User: How can a nanobody grip a site where greasy side chains lie among acidic groups and exposed backbone? The target is a bacterial thioesterase superfamily protein.

Target: MSRKAYFSSPSGCPAPLCHTVERTVRFEEVDPMNIVWHGRYPGYFEDGRVALGDMYGIGYMDLYKYKIAAPIKKMQVDYIKPLHFGETFSIETMLHWTEAARMNYEFIIRNSDGEKTTTGCTVQLFVQDGELMMYQPDFFAEMCLKWKENSLSPLRPASR

Starting nanobody: QVQLQESGGGLVQAGGSLRLSCAASGRYEYMYLSGWFRQAPGKEREFVAAVSWIANGTYNADSVKGRFTISRDNAKNTVSLQMNSLKPEDTAVYYCAALFMDEGNPPRYFYWGQGTQVTVSS

The predicted pose of the binder on its target:
């Protein structure tokens, strides 16, 4: 109930898919007050989205394979506390269930003390051949079916 | 447009000290953060220390905490790195870096110095 400010969660829908990554604030990301410049947060959200998407076969390279673009329709960023230079922070990313041809991502950023610093969301649509898709692409619908049936397993990223 | 010039590198024995300096020259409105990075052979460039020109604050990488001290001189627009208790693993090219902004809506811009060699012999 408390998370319905970004997306609703009707009774009976699957729980969000979640993944968390860690980052450290870089030298060039801060403003003169030594806090992360507000314009960097969409990039942090993207880092989370990329990691979750790659985990479940719905990342940028998967979209590219099927010749689908996924432009952002909506972005919202809610700033609660600053992140400071050199601070390690986590990006918790949640993909919310929908039957619509959309990807509804929610984000929570926490500082090294576990406190929420930033929340937000992005909504992406699907575009193929320059046209808006009115139904979920087959590969995405197949992932969603496994998700709903509780049979979805994450892929193992080739890292390290 | 902006140039950063390091000085003070050299050869020193383990346990010794060096003091690096970095001077900014050219046209700029506001320099707001200065720092030092280093790059050892075969490794990526890594952060060492930073100091704010506007906010109070200094930052040190864990690997140099307690051994290196960054400071600034507002009159000379220079930043310095006092390096004490040097170890052979501190051997690297040290680069000055700084962030600048113009009055009004930034673009923020970032410059590197040319680098100065620090070699710590055992």
């Amino acid at each position: 109930m408390s998370r319905k400010a970004y997306f609703s969660s009707p009774s009976g829908c699957p729980a969000p898919l979640c993944h968390t990554v860690e980052r450290t604030v870089r030298f060039e990301e801060v403003d003169p007050m030594n806090i992360v410049w507000h314009g960097r947060y969409p990039g942090y959200f993207e880092d989370g989205r990329v990691a979750l998407g790659d985990m479940y076969g719905i990342g940028y390279m998967d979209l590219y394979k099927y010749k689908i673009a996924a432009p952002i329709k909506k972005m919202q960023v809610d700033y609660i506390k600053p992140l400071h230079f050199g601070e390690t922070f986590s990006i918790e990313t949640m993909l919310h269930w929908t039957e619509a041809a959309r990807m509804n991502y929610e984000f929570i950023i926490r500082n090294s003390d576990g406190e929420k610093t930033t929340t937000g969301c992005t909504v992406q649509l699907f575009v193929q051949d320059g046209e808006l898709m009115m139904y979920q692409p087959d590969f995405f619908a197949e992932m969603c079916l496994k998700w709903k049936e509780n049979s979805l397993s994450p892929l193992r990223p080739a890292s390290r | 447009q902006v140039q950063l010039q390091e000085s003070g590198g050299g050869l020193v024995q383990a346990g010794g000290s060096l003091r690096l300096s970095c001077a900014a020259s050219g046209r700029y409105e506001y320099m707001y953060l200065s720092g030092w990075f280093r790059q050892a052979p075969g490794k990526e460039r890594e952060f060492v220390a930073a100091v704010s020109w506007i906010a109070n604050g200094t930052y040190n990488a864990d690997s140099v905490k307690g051994r290196f001290t960054i400071s600034r001189d507002n009159a000379k627009n220079t930043v310095s790195l006092q390096m004490n208790s040097l170890k052979p693993e501190d051997t690297a090219v040290y680069y000055c870096a700084a962030l600048f902004m113009d009055e009004g809506n930034p673009p923020r811009y970032f410059y590197w110095g040319q680098g100065t060699q620090v070699t710590v012999s055992s």

Reply: It has to cover the target's F27, V30, P32, M33, W37 and F85 while accommodating polar E28, D31 and N34. All structures and outcomes here are computed predictions, untested by experiment. Numbering runs sequentially along each chain, and each trial modifies the baseline, the best design so far.

User: How would Y32I with S34M change the interaction with the target?

Reply: It is predicted to weaken it. In CDR1, Y32 hydrogen-bonds to the target's V30 backbone and lies against D31 and P32, while S34 grazes target F27. Isoleucine cannot make that bond, but the variant has no reliable pose to show the cause.

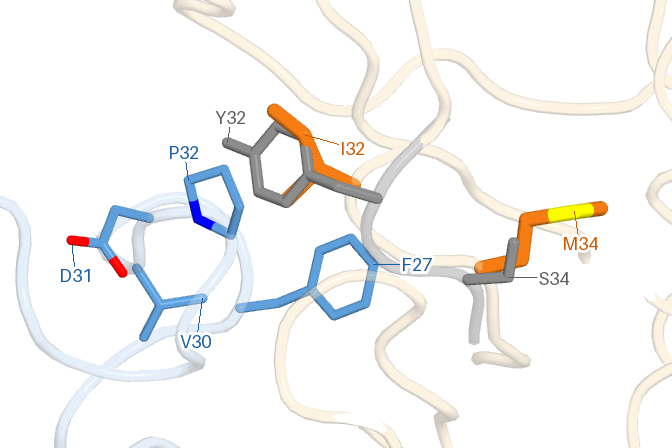
Y32I and S34M overlaid on the baseline pose, with old side chains gray, new ones orange and target F27, V30, D31 and P32 blue. Throughout, dashed lines are the polar contacts of just the one model drawn; a bond that most other predictions lack is treated as absent in the text.

User: Categorise S34V with S52N: affinity-enhancing, affinity-reducing or affinity-neutral.

Reply: Affinity-reducing, by prediction. Binder S34 only skims target F27, as S52 does target P32 and N34. The variant cannot be placed reliably, and these light contacts don't explain the loss.

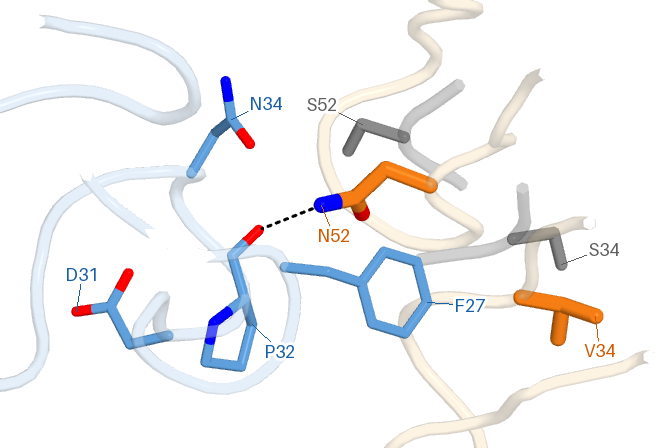
S52N and S34V near target F27, P32 and N34.

User: Tell me plainly whether L33F, S52N and W53L help or harm binding.

Reply: They are predicted to help, and become the baseline. Binder L33 touches target F27, whereas F33 also reaches V30 and F85. In CDR2, N52 hydrogen-bonds to the target's N34 and P32 backbone; position 53 makes no lasting contact either way. Broader packing and polar pairing may both contribute.

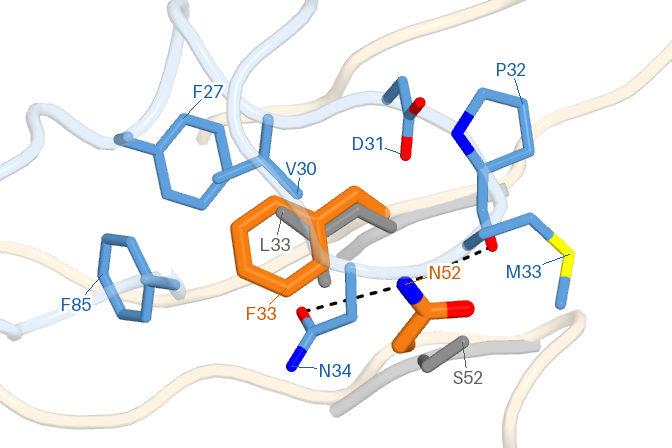
L33F and S52N with target F27, V30, P32, N34 and F85.

User: If S34V, A55L, M101W and R108P went in, would the complex be more or less stable?

Reply: More stable, as modelled, so all are kept. Binder L55 reaches target M33, while V34 still only grazes target F27. In CDR3, W101 extends methionine's contact with target P32 to D31 and W37. P108 gives up arginine's contact with target D31 but stays on W37, joined by binder P107; binder F110 leaves target F27. Greater nonpolar coverage plausibly explains the gain.

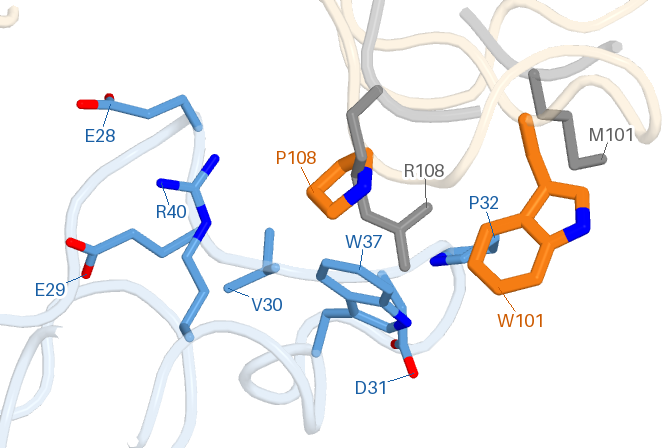
R108P and M101W with target D31, P32 and W37.

User: How would P106D with F110L change the interaction?

Reply: It is expected to strengthen it, and both carry forward. Binder position 110 moves from target E28 to F27, seemingly a better partner for a hydrocarbon side chain. D106 brushes target W37, where proline has no lasting contact.

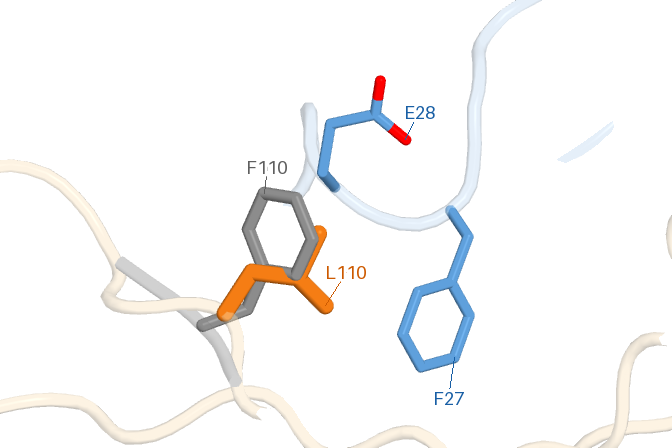
F110L beside target F27 and E28.

User: Categorise F33M, I54L, L55Y and L99Y by their effect on affinity.

Reply: Strongly affinity-reducing in the prediction, with no dependable pose. The baseline's F33 and L99 both meet target F27, L55 covers target M33, and I54 skims target P32. Reshaping so much packing may spoil the fit.

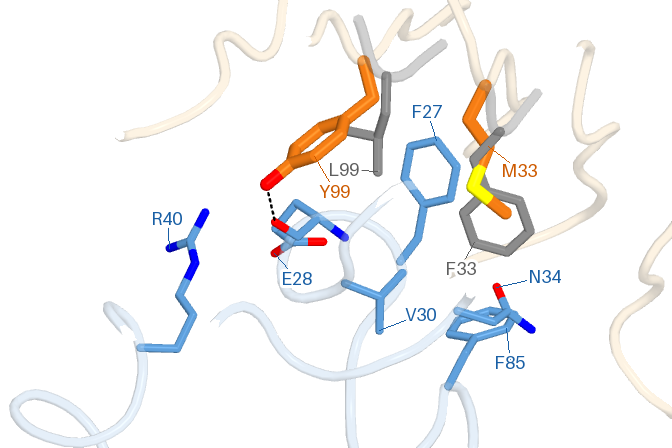
F33M and L99Y near target F27, E28, V30 and F85.

User: Plainly, do F33Y and Y59R help or harm?

Reply: They harm predicted binding greatly, leaving placement uncertain. Binder Y59 hydrogen-bonds to target N34 and rests on F85. Arginine brings charge there, and Y33 adds a hydroxyl beside target F27, V30 and F85; either may suit that greasy patch poorly.

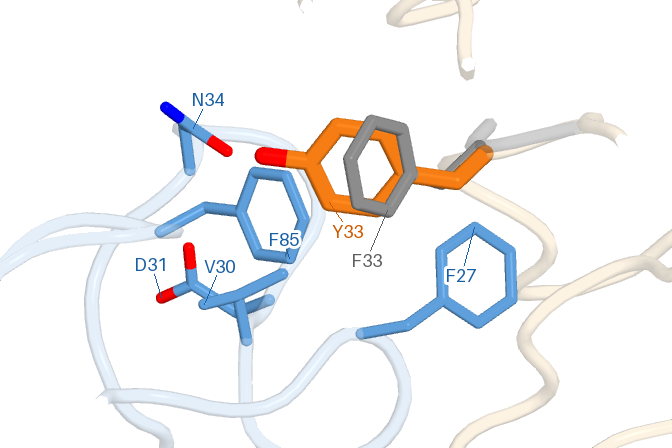
F33Y overlaid on the baseline pose, with target F27, V30 and F85.

User: With Y32E, Y59F and A97Y, would the complex be more or less stable?

Reply: Far less stable, by prediction, with no trustworthy pose. Glutamate could repel target D31, F59 lacks a hydroxyl for target N34, and tyrosine may crowd the spot where the binder's small A97 meets target F27.

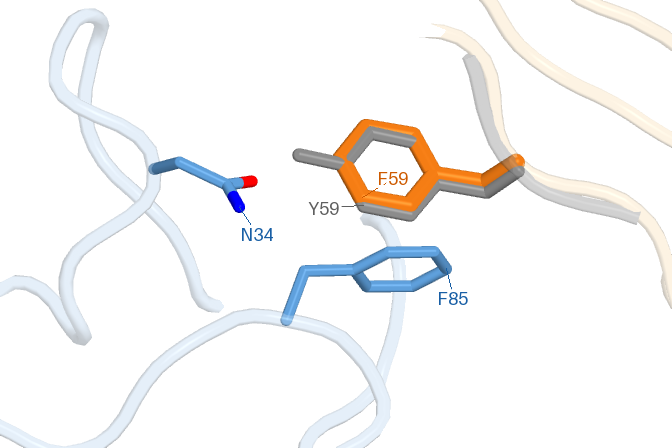
Y59F overlaid on the baseline pose, with target N34 and F85.

User: How would Y32L with N105T change the interaction?

Reply: It is predicted to weaken it sharply, and no pose is convincing. Binder N105 only grazes target W37, so losing the Y32 ring against target D31 and P32 seems the likelier cause.

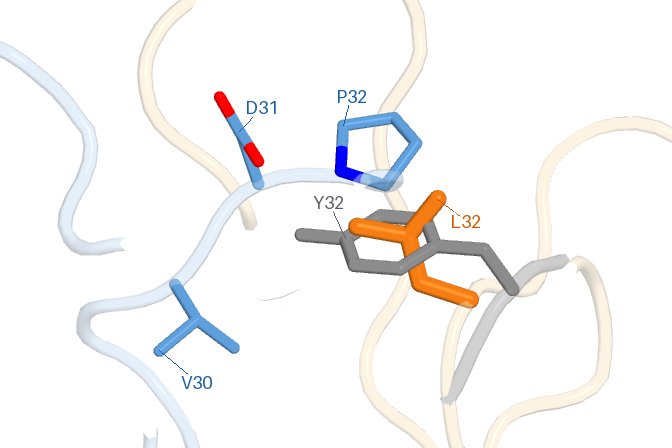
Y32L near target V30, D31 and P32.

User: Is Y32F with Y59W affinity-enhancing, reducing or neutral?

Reply: About neutral, as computed, so the baseline stays. Binder F32 loses the bond to target V30 but still covers D31 and P32. W59 trades its predecessor's bond to target N34 for packing and stays on F85. Binder F33 and N52 pick up contacts with target N34, including a hydrogen bond from N52. The rings may matter more than their hydroxyls, or these gains may compensate.

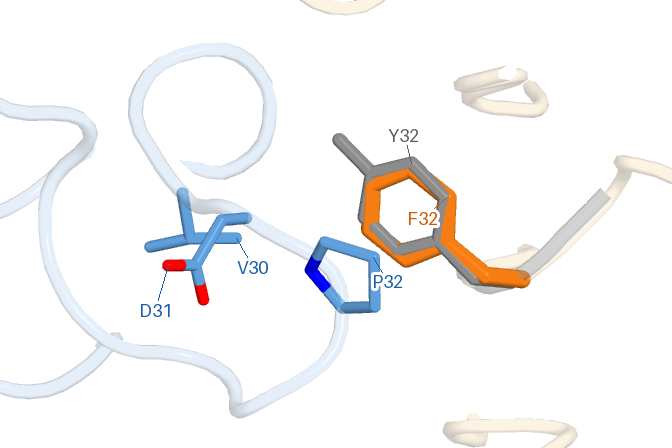
Y32F beside target V30, D31 and P32.

User: Tell me whether F33W, A98L, P107F and P108F help or harm.

Reply: They are predicted to harm binding badly. All add bulk, at binder positions 33 and 98 near target F27, and at the prolines lying on target W37. Crowding is plausible, though no reliable pose confirms it.

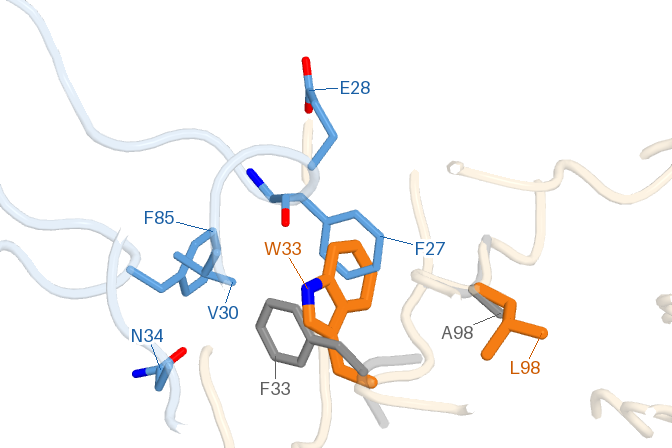
F33W and A98L overlaid on the baseline pose, with target F27, V30 and F85.

User: Would L55F, Y59G, L99Q and L110F make the complex more or less stable?

Reply: Much less stable, as modelled, with the arrangement unresolved. Glycine removes the ring on target F85, and glutamine puts a polar group by target F27. The phenylalanines enlarge leucines already touching target M33 and F27. Any could be responsible.

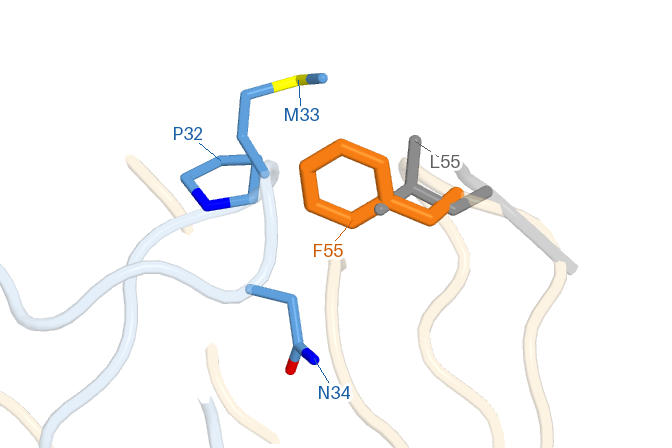
L55F overlaid on the baseline pose, with target P32, M33 and N34.

User: How would Y32H with G35S change the interaction?

Reply: It is expected to weaken it greatly, and no dependable pose emerges. Histidine offers target D31 and P32 a smaller, more polar ring, while serine adds a side chain where binder G35 skims target F27.

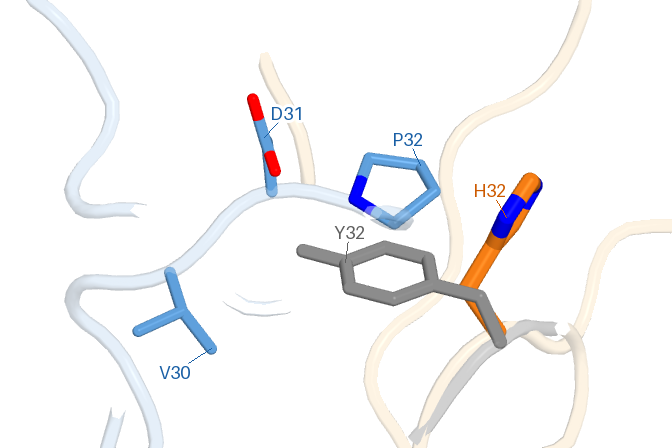
Y32H overlaid on the baseline pose, with target V30, D31 and P32.

User: Categorise Y32H with L110R.

Reply: Strongly affinity-reducing, by prediction. Binder H32 stays against target D31 and P32 but loses the V30 backbone bond. R110 still touches target F27 and adds a salt bridge to E28. The contacts alone don't explain so large a drop.

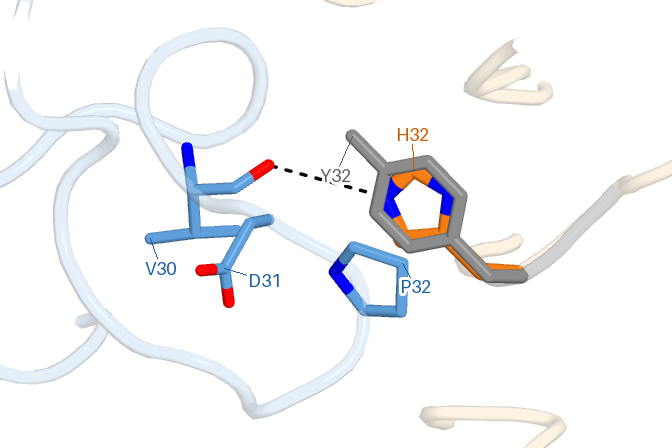
Y32H beside target V30, D31 and P32.

User: Do F33S, A50S and N105D help or harm?

Reply: They harm predicted binding severely, with no credible placement. The serines replace nonpolar side chains touching target F27, probably stripping away packing. Binder N105 only brushes target W37, and aspartate's effect there is unclear.

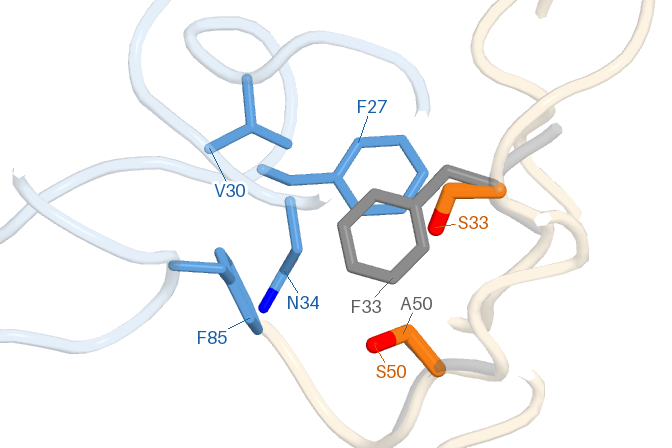
F33S and A50S overlaid on the baseline pose, with target F27, V30 and F85.

User: If Y32R, D106N and L110M went in, would the complex be more or less stable?

Reply: Far less stable in the prediction, and the binder sits differently. R32 forms salt bridges with target E46 and D47, N106 meets target A69, and M110 grazes target Y64. These apparently cannot replace the contacts around target P32 and F27.

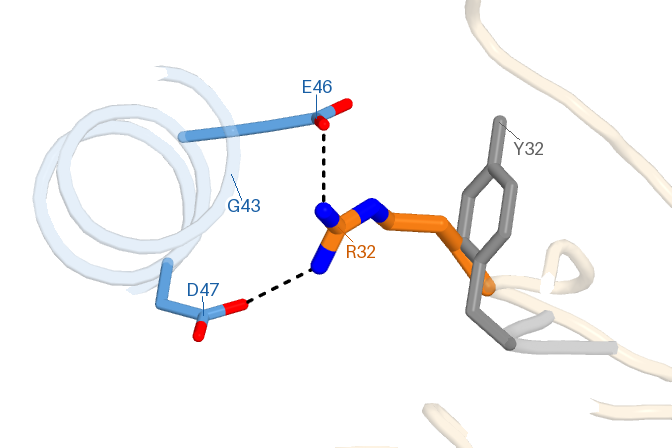
Y32R with target G43, E46 and D47, the old binder overlaid on the new pose.

User: How would E29S with P107S change the interaction?

Reply: It is predicted to strengthen it, and both are kept. Binder S107 lies on target W37 as proline does, and binder position 29 has no lasting contact either way. Target N34 loses its hydrogen bond with binder Y59 but gains one with N52, plus packing from N52 and F33. The replaced residues' own contacts don't explain the gain.

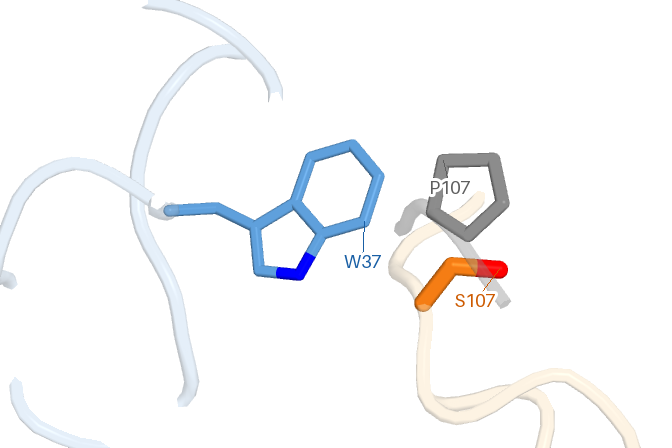
P107S beside target W37.

User: Categorise F33Y, Y59P and P108S.

Reply: Strongly affinity-reducing, as computed, with no reliable pose. Tyrosine again adds a hydroxyl near target F27 and V30, proline removes the aromatic ring on target F85, and serine replaces a proline on target W37. Their effects cannot be separated.

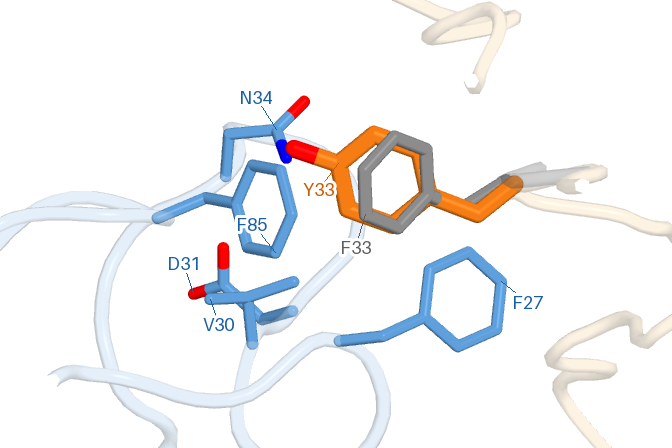
F33Y overlaid on the baseline pose, with target F27, V30, N34 and F85.

User: Which design comes out best?

Reply: The one carrying E29S, L33F, S34V, S52N, W53L, A55L, M101W, P106D, P107S, R108P and F110L. It is predicted to bind far better than the start, with a confidently modelled interface.

Final nanobody: QVQLQESGGGLVQAGGSLRLSCAASGRYSYMYFVGWFRQAPGKEREFVAAVNLILNGTYNADSVKGRFTISRDNAKNTVSLQMNSLKPEDTAVYYCAALFWDEGNDSPYLYWGQGTQVTVSS

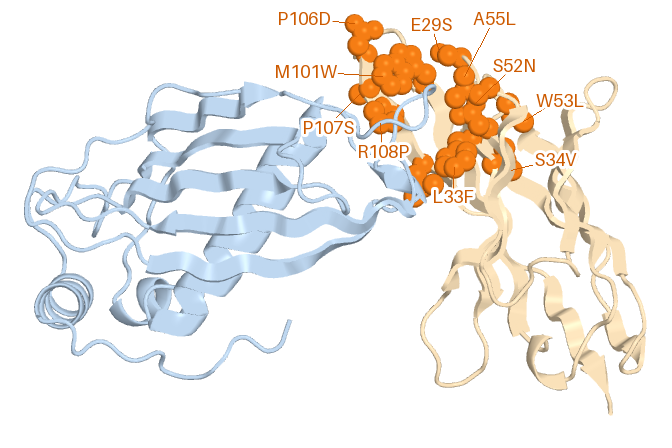
The final complex, target pale blue and binder pale orange, with side chains that differ from the start as orange spheres.

User: What does this target want from a binder?

Reply: The predictions favor a nonpolar cradle for target F27, built from binder F33, framework F37, small A50 and A97, and leucines 99 and 110. Target F85 takes aromatic rings at binder positions 33, 47 and 59.

Along the target's V30 to N34 loop, they favor binder Y32 (phenylalanine appears tolerated), a hydrogen-bonding N52, and aliphatic I54 and L55 against target M33. Binder W101 spans target P32 and W37, and W37 also meets the binder's compact S107 and P108 and hydrogen-bonds to its D106 backbone.

Because replacements come in groups, these preferences are inferences. The predictions argue against aliphatic, charged or histidine side chains at binder position 32, replacing F33, crowding or adding polarity around target F27, and trading nonpolar packing for salt bridges.